Designing a nanobody against a Vibrio zinc ribbon protein

A leucine in a loop of the target, a zinc ribbon domain-containing protein from Vibrio, stands out in this site. All three binding loops of the starting nanobody, CDR1, CDR2 and CDR3, reach it, packing against it or hydrogen bonding to its backbone.

Target sequence: MHSKIQFRNQTQSLAELHDALTGAALDESLGLYQCHNCMVHYHTESYQALQADNNGQCVACSSSAIKSVQ

Starting nanobody: QVQLQESGGGLVQAGGSLRLSCTVSGRSIKFSLMGWFRQAAGKGREFVAAMNGFNDRTYHTDSVKGRFTISKDSAKNTMYLQMNSLKPEDTAVYYCAHTGYRFYVDDESMYPNWGQGTQVTVSS

Computed backbone of the complex, before any changes:
Amino acid sequence: MHSKIQFRNQTQSLAELHDALTGAALDESLGLYQCHNCMVHYHTESYQALQADNNGQCVACSSSAIKSVQ
Amino acid sequence: QVQLQESGGGLVQAGGSLRLSCTVSGRSIKFSLMGWFRQAAGKGREFVAAMNGFNDRTYHTDSVKGRFTISKDSAKNTMYLQMNSLKPEDTAVYYCAHTGYRFYVDDESMYPNWGQGTQVTVSS
């Protein structure tokens, strides 16, 4: 069983990747975008919210270089 | 260049209530994860509560569940911590914190931006 201490050390695991806006676990069927500056990910709905209301800027690093993973 | 300002601290008797405020400038709380931490004298800083400003999901450490409520006012770009049924053990400096990330919300190292703190003292 993994403790909360292990959560502190697992930010880089692929199994721990989450949408940087909502915190939801990444799901390819929801569409994926990635910030090319800091490498965080977004589902399509989150990407659209950033375009509409956050000047297209990543919430983690403020870069606008967020692109579809496809 | 995110700036955070806490207010609302003070002296209160056990069983009483306080509401803390954290006003944010330089970034919209709608696209932020906002947290509250506290530090009692001689101890490390510990997680209290957090809120995802986009979907309103909230997180609380076990010792404050049912007593503390985190909320926001998006028009004022302000987060609140309503503290009810206060105990002497809640005495601490309370800090608001800001991050762009949405996991490990109870880990203070995930928060690059912090307020100056506001003292809460609960007398018995």
């Amino acid at each position: 069983m993994h403790s909360k201490i292990q959560f502190r050390n697992q930010t880089q695991s692929l199994a721990e990747l989450h949408d940087a806006l909502t915190g939801a676990a990444l799901d390819e069927s929801l569409g994926l975008y990635q910030c090319h500056n800091c490498m965080v990910h977004y589902h399509t709905e989150s990407y659209q919210a950033l375009q509409a209301d956050n000047n297209g800027q990543c919430v983690a690093c403020s870069s606008s270089a967020i692109k579809s993973v496809q | 260049q995110v700036q955070l300002q806490e207010s609302g601290g003070g002296l209160v008797q056990a069983g009483g209530s306080l509401r803390l405020s954290c006003t944010v400038s330089g970034r919209s709380i709608k696209f932020s994860l906002m947290g509250w931490f506290r530090q009692a004298a001689g101890k490390g800083r510990e997680f209290v509560a957090a809120m995802n400003g986009f979907n309103d999901r909230t997180y609380h450490t076990d010792s404050v569940k049912g007593r503390f409520t985190i909320s926001k006012d998006s028009a004022k770009n302000t987060m609140y911590l309503q503290m009810n049924s206060l105990k002497p053990e809640d005495t601490a400096v309370y800090y608001c914190a800001h991050t762009g990330y949405r996991f490990y919300v109870d880990d203070e190292s995930m928060y690059p931006n912090w307020g100056q703190g506001t003292q809460v003292t609960v007398s018995s």

Every structure and binding outcome here comes from computation, and none from experiment. Numbering is sequential, without an antibody scheme, and substitutions are always in the nanobody. Each round is compared with the reference, the best design so far.

At the start, the binder's F31 lies against target L21, A49, L50, D53, N54 and V59, and its K30 forms a salt bridge with target D53. Binder F54 covers target L21, T22 and A49, while binder N52, N55 and R102 hydrogen bond to the target backbone at L21 or T22. In CDR3, Y101 meets target A60, F103 meets target H18, and Y104 and D107 rest against target R8.

What do R57E in CDR2 and R102G in CDR3 do in round 1? They are predicted to impair binding. R57 has no lasting target contact, whereas R102 hydrogen bonds to the backbone of target L21. Glycine has no side chain to offer such a bond, but the variant cannot be placed reliably, and the two effects cannot be separated.

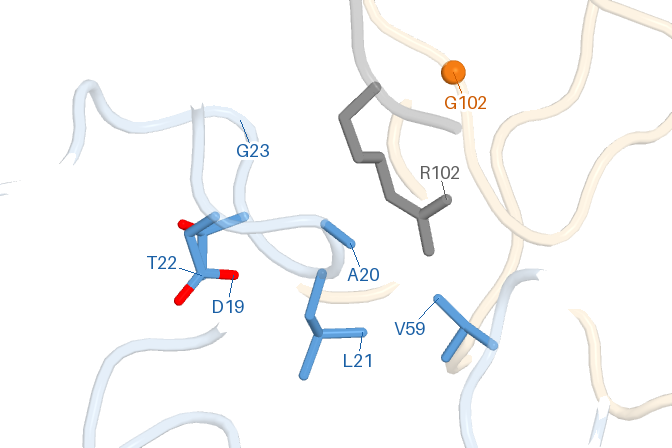
R102G is overlaid on the earlier design's pose, with the old side chain gray, the new residue orange and target residues, including A20, L21 and T22, blue. Each close-up shows one of several predicted models, with close polar atoms joined by dashes; the text counts only contacts that most of the models share.

How do F54Y in CDR2 and R102A and Y104D in CDR3 fare in round 2? Together they are predicted to improve binding, and this variant becomes the reference. Y54 keeps the packing on target L21, T22 and A49. Position 102 exchanges its bond to target L21 for a backbone-to-backbone hydrogen bond with target A20. D104 gives up the tyrosine's packing on target R8 and T11 and only grazes target K4. An acid may suit this basic neighbourhood, though no single substitution can take the credit.

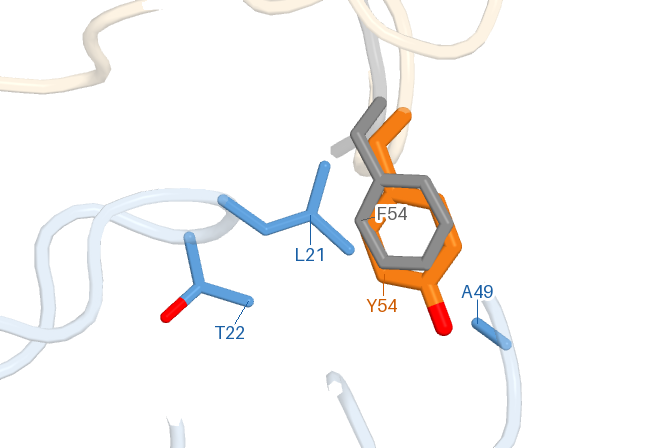
F54Y is shown with target L21, T22 and A49.

What follows from F31P in CDR1 and N55R in CDR2 in round 3? The pair is predicted to impair binding severely. F31 spans the target patch from L21 to V59, while N55 now only brushes target T22. No dependable pose emerges, but losing the broad aromatic ring for a backbone-constraining proline is a plausible cause.

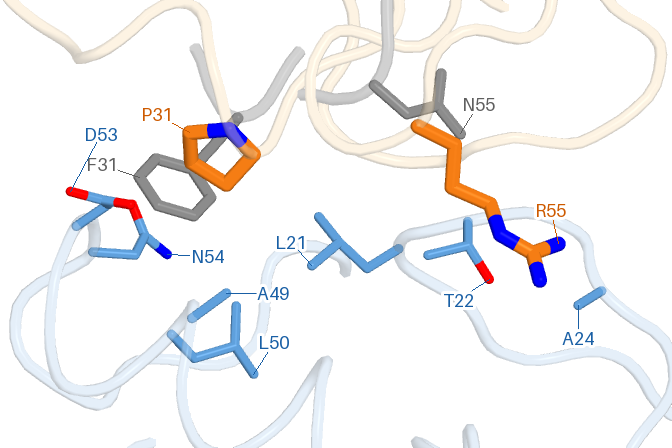
F31P and N55R appear beside target L21, T22, A49 and D53.

Does M110A in CDR3 matter in round 4? Predicted binding is essentially unchanged, and the reference stays. Alanine loses the methionine's packing on target I5. Elsewhere, binder F103 gains target A20 and binder F31 loses target A49. The methionine's contact seems dispensable in this setting.

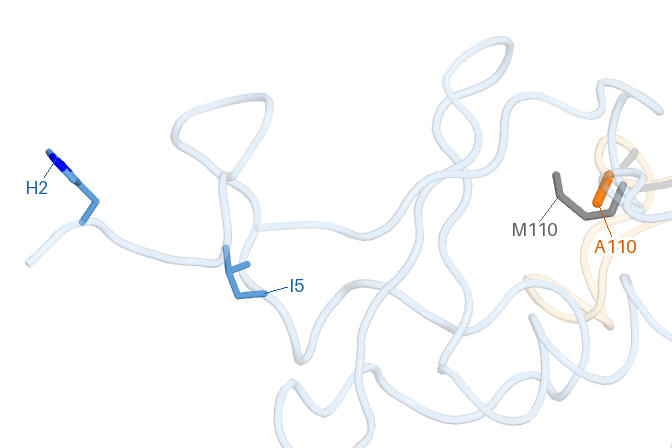
M110A is shown near target H2 and I5.

What does G100T in CDR3 bring in round 5? It is predicted to impair binding. The glycine skims target A20 and V59, whereas threonine packs against V59 and hydrogen bonds to its backbone. Binder F31 meanwhile loses target A49, but that also happens harmlessly in round 4, so the contacts do not explain the result.

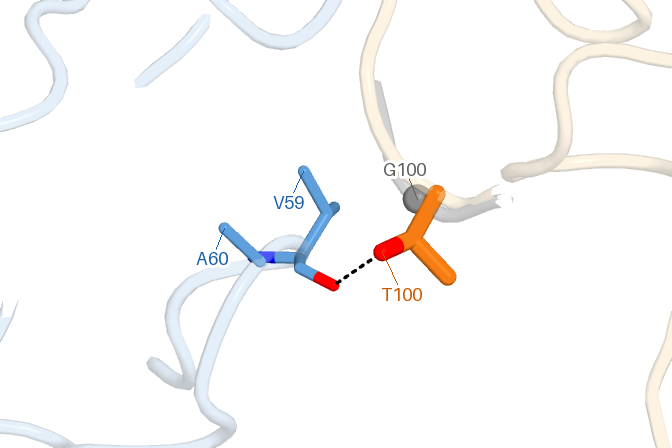
G100T is shown with target V59 and A60.

How does round 6, with Y54F, A102G and D104Y, turn out? The set is predicted to impair binding. With no trustworthy pose, the fate of Y54's packing, A102's bond to target A20 and D104's light touch on target K4 is unknown. This variant differs from the starting nanobody only by glycine at 102, which suggests that extra flexibility there unsettles the loop.

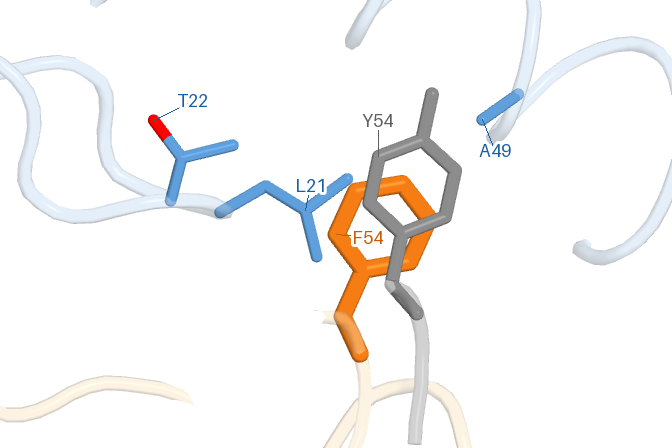
Y54F appears against target L21, T22 and A49.

What happens with A102Y and D104E in round 7? These substitutions are predicted to impair binding. Y102 retains the backbone bond with target A20 and adds packing on target I5, T22 and G23, and the longer E104 lies more fully against target K4. The added contacts do not account for the decline, and they show that more contact need not mean a better design.

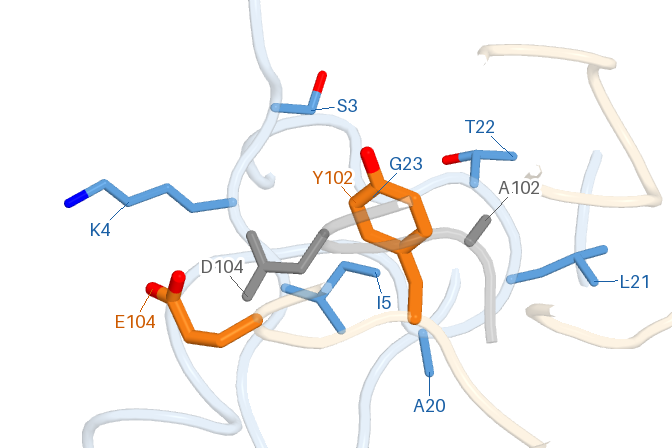
A102Y and D104E are shown among target K4, I5, A20, T22 and G23.

Where do the CDR3 substitutions Y101F, A102G and M110S lead in round 8? They are predicted to impair binding. In the reference, Y101 lies against target F7, V40 and A60, A102 bonds to target A20, and M110 meets target I5. The variant's placement is uncertain, as with both earlier designs carrying G102, so the glycine is a reasonable suspect.

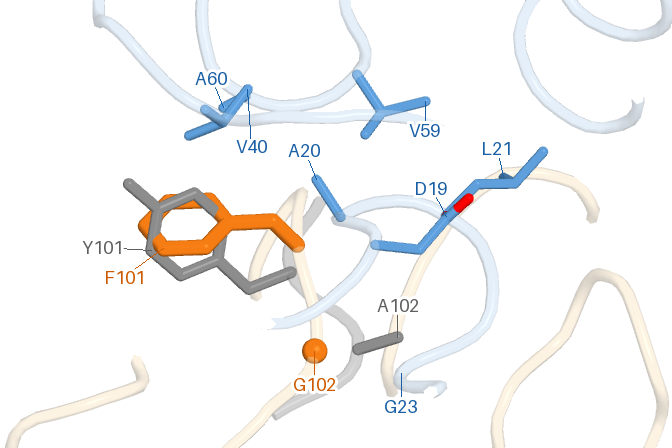
Y101F and A102G appear with target A20, L21, V40 and A60.

What is the effect of R27F in CDR1 with Y101W in round 9? The combination is predicted to impair binding. R27 hydrogen bonds to the backbone of target V59, whereas F27 finds no stable partner. W101 keeps target V40 and A60 but loses target F7, the pose shifts, and binder F31 leaves target A49. Either the missing bond or the bulkier ring could be responsible.

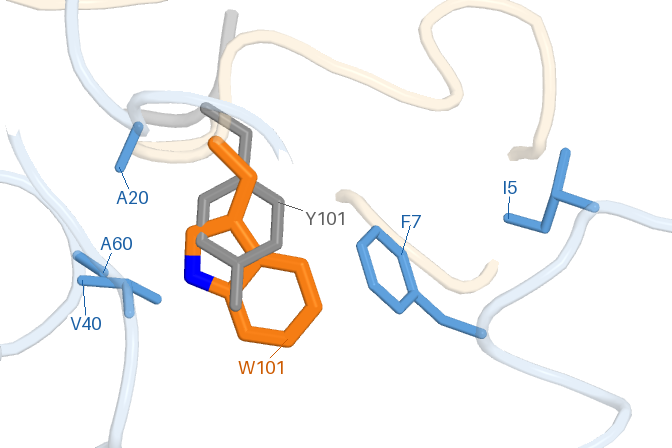
Y101W is shown among target I5, F7, A20, V40 and A60.

How does F103G in CDR3 perform in round 10? On its own, it is predicted to impair binding. F103 makes only glancing contact with target I5 and H18, and glycine makes none that persists. Binder F31 also loses target V59, so the cost may arise indirectly, through how the loops sit.

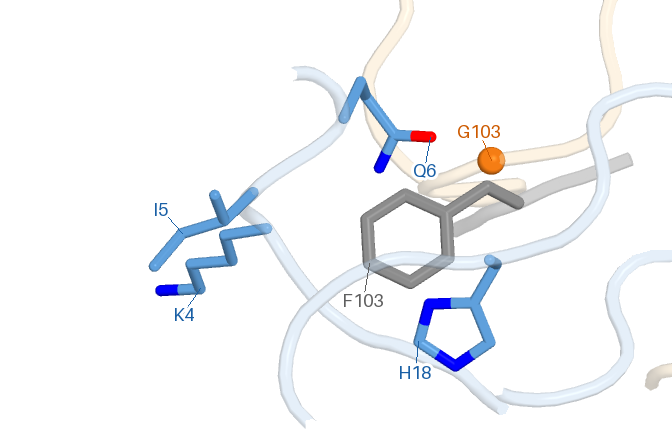
F103G appears near target K4, I5, Q6 and H18.

What does R27K do in round 11? It leaves predicted binding about level and is not carried forward. The hydrogen bond to the backbone of target V59 gives way to one with target S62, and binder F103 picks up target A20. One long, basic hydrogen bond donor can apparently stand in for another here.

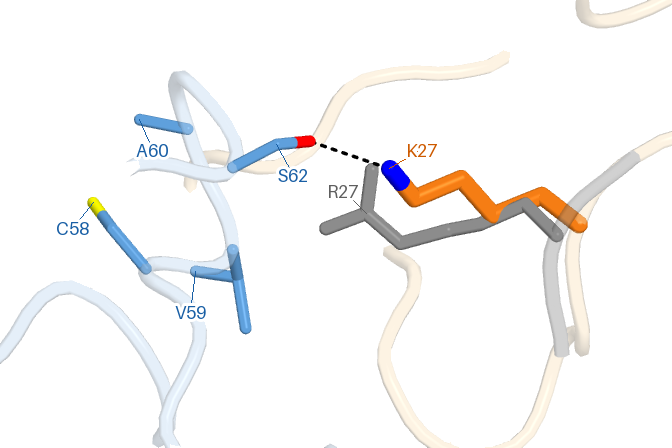
R27K is shown with target C58, V59, A60 and S62.

What about R27N with F31I in round 12? This pair is predicted to impair binding. The shorter N27 loses the bond to target V59 and scarcely reaches target N54. I31 holds target L21, N54 and V59 but lets go of A49, L50 and D53, and the pose moves. Reduced coverage may contribute, though neither substitution is tested alone.

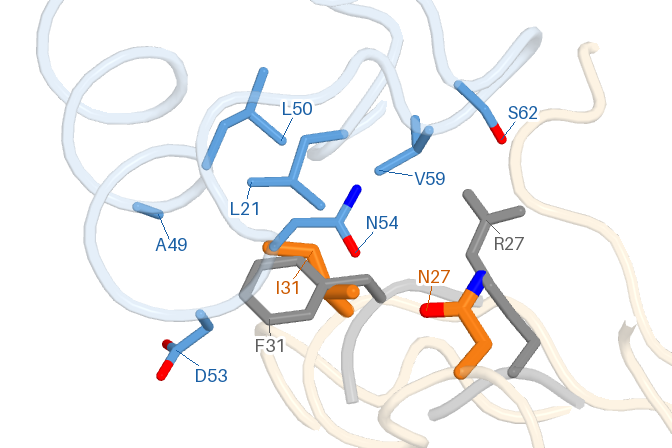
F31I and R27N appear with target L21, D53, N54, V59 and S62.

How do R27E, F31L and G100N combine in round 13? Predicted binding is about the same, so the reference stands. E27 has no settled contact, L31 keeps only target L21 and N54, and binder K30 loses its salt bridge with target D53. However, N100 packs against target V59 and bonds to its backbone, and binder F103 gains target A20. These gains may offset the losses.

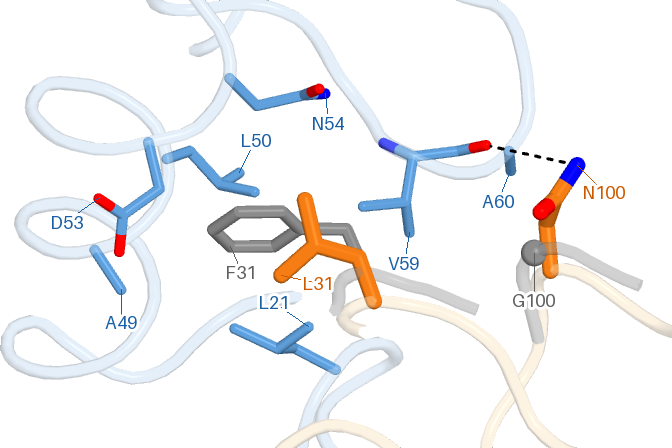
F31L and G100N are shown with target L21, N54, V59 and A60.

What results from Y54F, G100L and M110A in round 14? They are predicted to impair binding greatly. No reliable pose shows what replaces the old contacts around target L21, V59 and I5. Since M110A alone is neutral and F54 is accommodated in the starting design, suspicion falls on leucine, which may be too bulky and nonpolar for position 100.

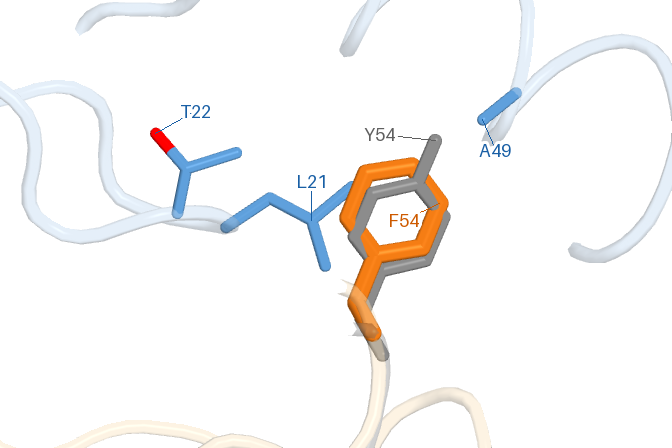
Y54F is drawn beside target L21, T22 and A49.

How do F31Y and F103I fare in round 15? The two are predicted to impair binding. Y31 adds a hydrogen bond to target D53 and keeps the old packing except on target A49. I103 settles against target H18, which F103 only brushes. These modest changes offer no clear explanation.

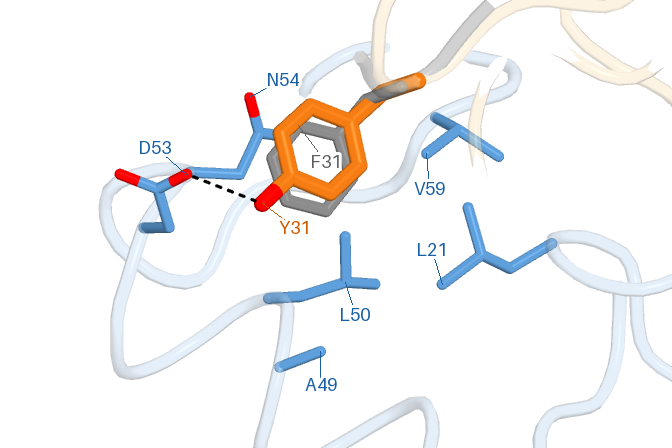
F31Y appears among target L21, A49, L50, D53, N54 and V59.

What happens when round 16 combines G100T and F103G? Together they are predicted to improve binding, although each alone does the opposite, and both enter the reference. T100 hydrogen bonds to the backbone of target V59, and G103 just grazes target H18. The pose shifts, and binder D104 and D107 both form salt bridges with target R8, while binder F31 loses target A49 and L50 and binder Y101 loses target A60. Perhaps threonine anchors the loop while glycine lets it turn its acids toward the arginine.

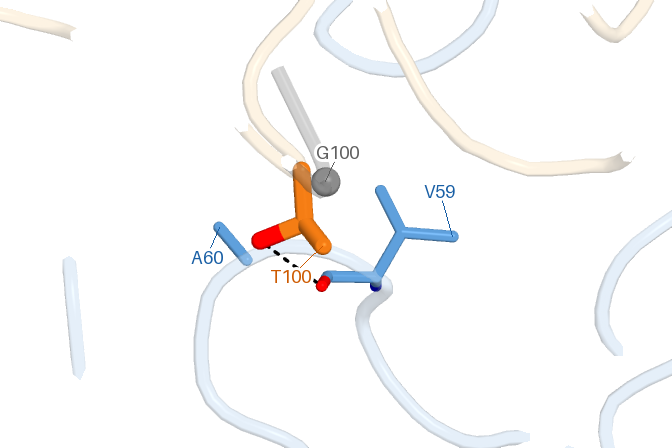
G100T is drawn next to target V59 and A60.

What does S109Q in CDR3 change in round 17? It is predicted to improve binding and is carried forward. Serine rests against target K4, whereas the longer glutamine touches it only lightly. The gain belongs to this substitution, but the contacts do not reveal why.

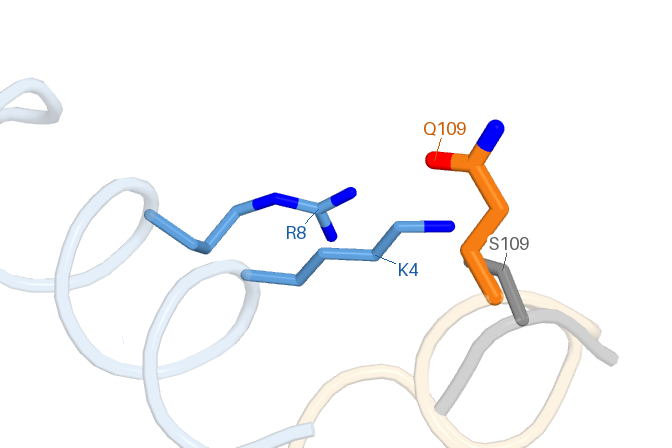
S109Q is shown near target K4 and R8.

How does Y101V fare in round 18? It is predicted to impair binding sharply. In this reference, Y101 packs against target I5, A20 and V40 and hydrogen bonds to target N9. Valine touches target A20, V40 and A60 but misses I5 and N9. Elsewhere, binder A102 moves its packing from target L21 to A20, binder D104 loses its salt bridge with target R8, and binder M110 leaves target K4. The tyrosine's reach and hydroxyl probably help position much of CDR3.

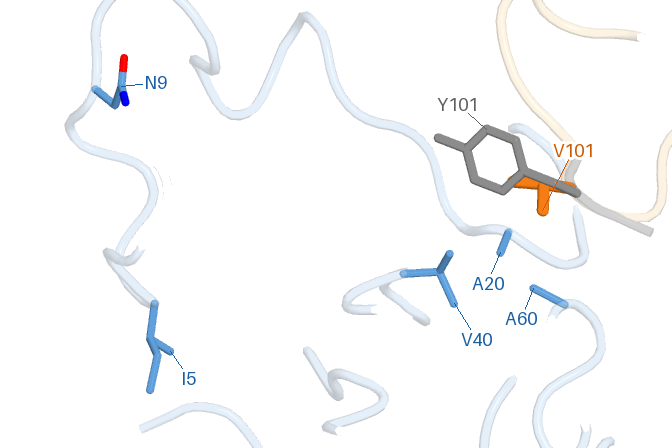
Y101V appears among target I5, N9, A20, V40 and A60.

What comes of D107E in round 19? This substitution is predicted to impair binding and is dropped. Aspartate forms a salt bridge with target R8, while glutamate holds no consistent target contact. The charge is the same, so the extra methylene probably spoils the geometry.

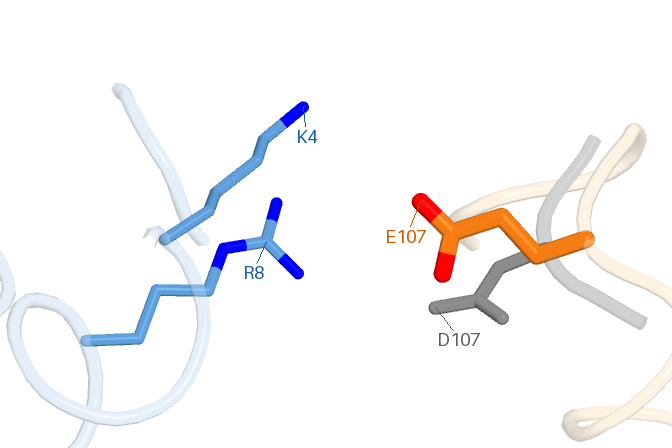
D107E is shown with target K4 and R8.

The best design overall is the one from round 17, carrying F54Y, R102A and Y104D, then G100T and F103G, then S109Q. It is predicted to bind far better than the starting nanobody, and its interface is modelled with confidence.

Final nanobody: QVQLQESGGGLVQAGGSLRLSCTVSGRSIKFSLMGWFRQAAGKGREFVAAMNGYNDRTYHTDSVKGRFTISKDSAKNTMYLQMNSLKPEDTAVYYCAHTTYAGDVDDEQMYPNWGQGTQVTVSS

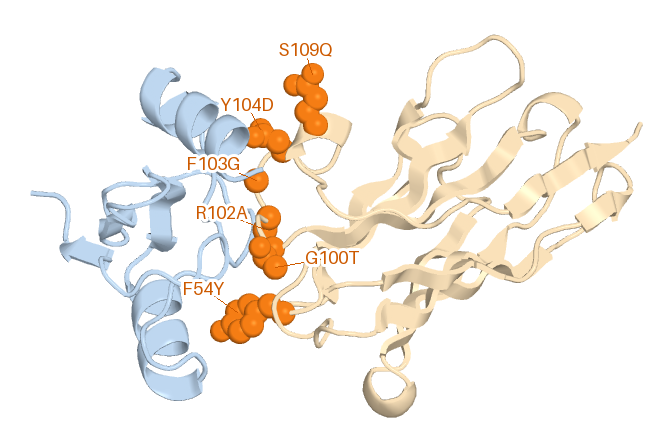
The whole final complex shows the target in pale blue and the binder in pale orange, with side chains that differ from the start as orange spheres.

Around target L21, the predictions favor aromatic packing edged with backbone hydrogen bonds. Binder F31 covers target L21, D53, N54 and V59, binder Y54 covers target L21, T22 and A49, and binder N52 and N55 supply small polar side chains for the target loop's backbone. In CDR3, they favor tyrosine at 101, which joins hydrophobic packing to a bond with target N9, and alanine at 102, whose backbone pairs with target A20. Short acids at binder positions 104 and 107 suit target R8, and glutamine is preferred to serine at 109. Threonine at 100 and glycine at 103 are favored only as a pair.

The predictions argue most directly against shrinking binder Y101 to valine or lengthening binder D107 to glutamate. Proline at 31, leucine at 100 and glycine at 102 are also best avoided, though that evidence comes from rounds with several substitutions. Above all, the predictions favor a CDR3 that holds the target backbone at A20 and V59 while presenting its aspartates to target R8.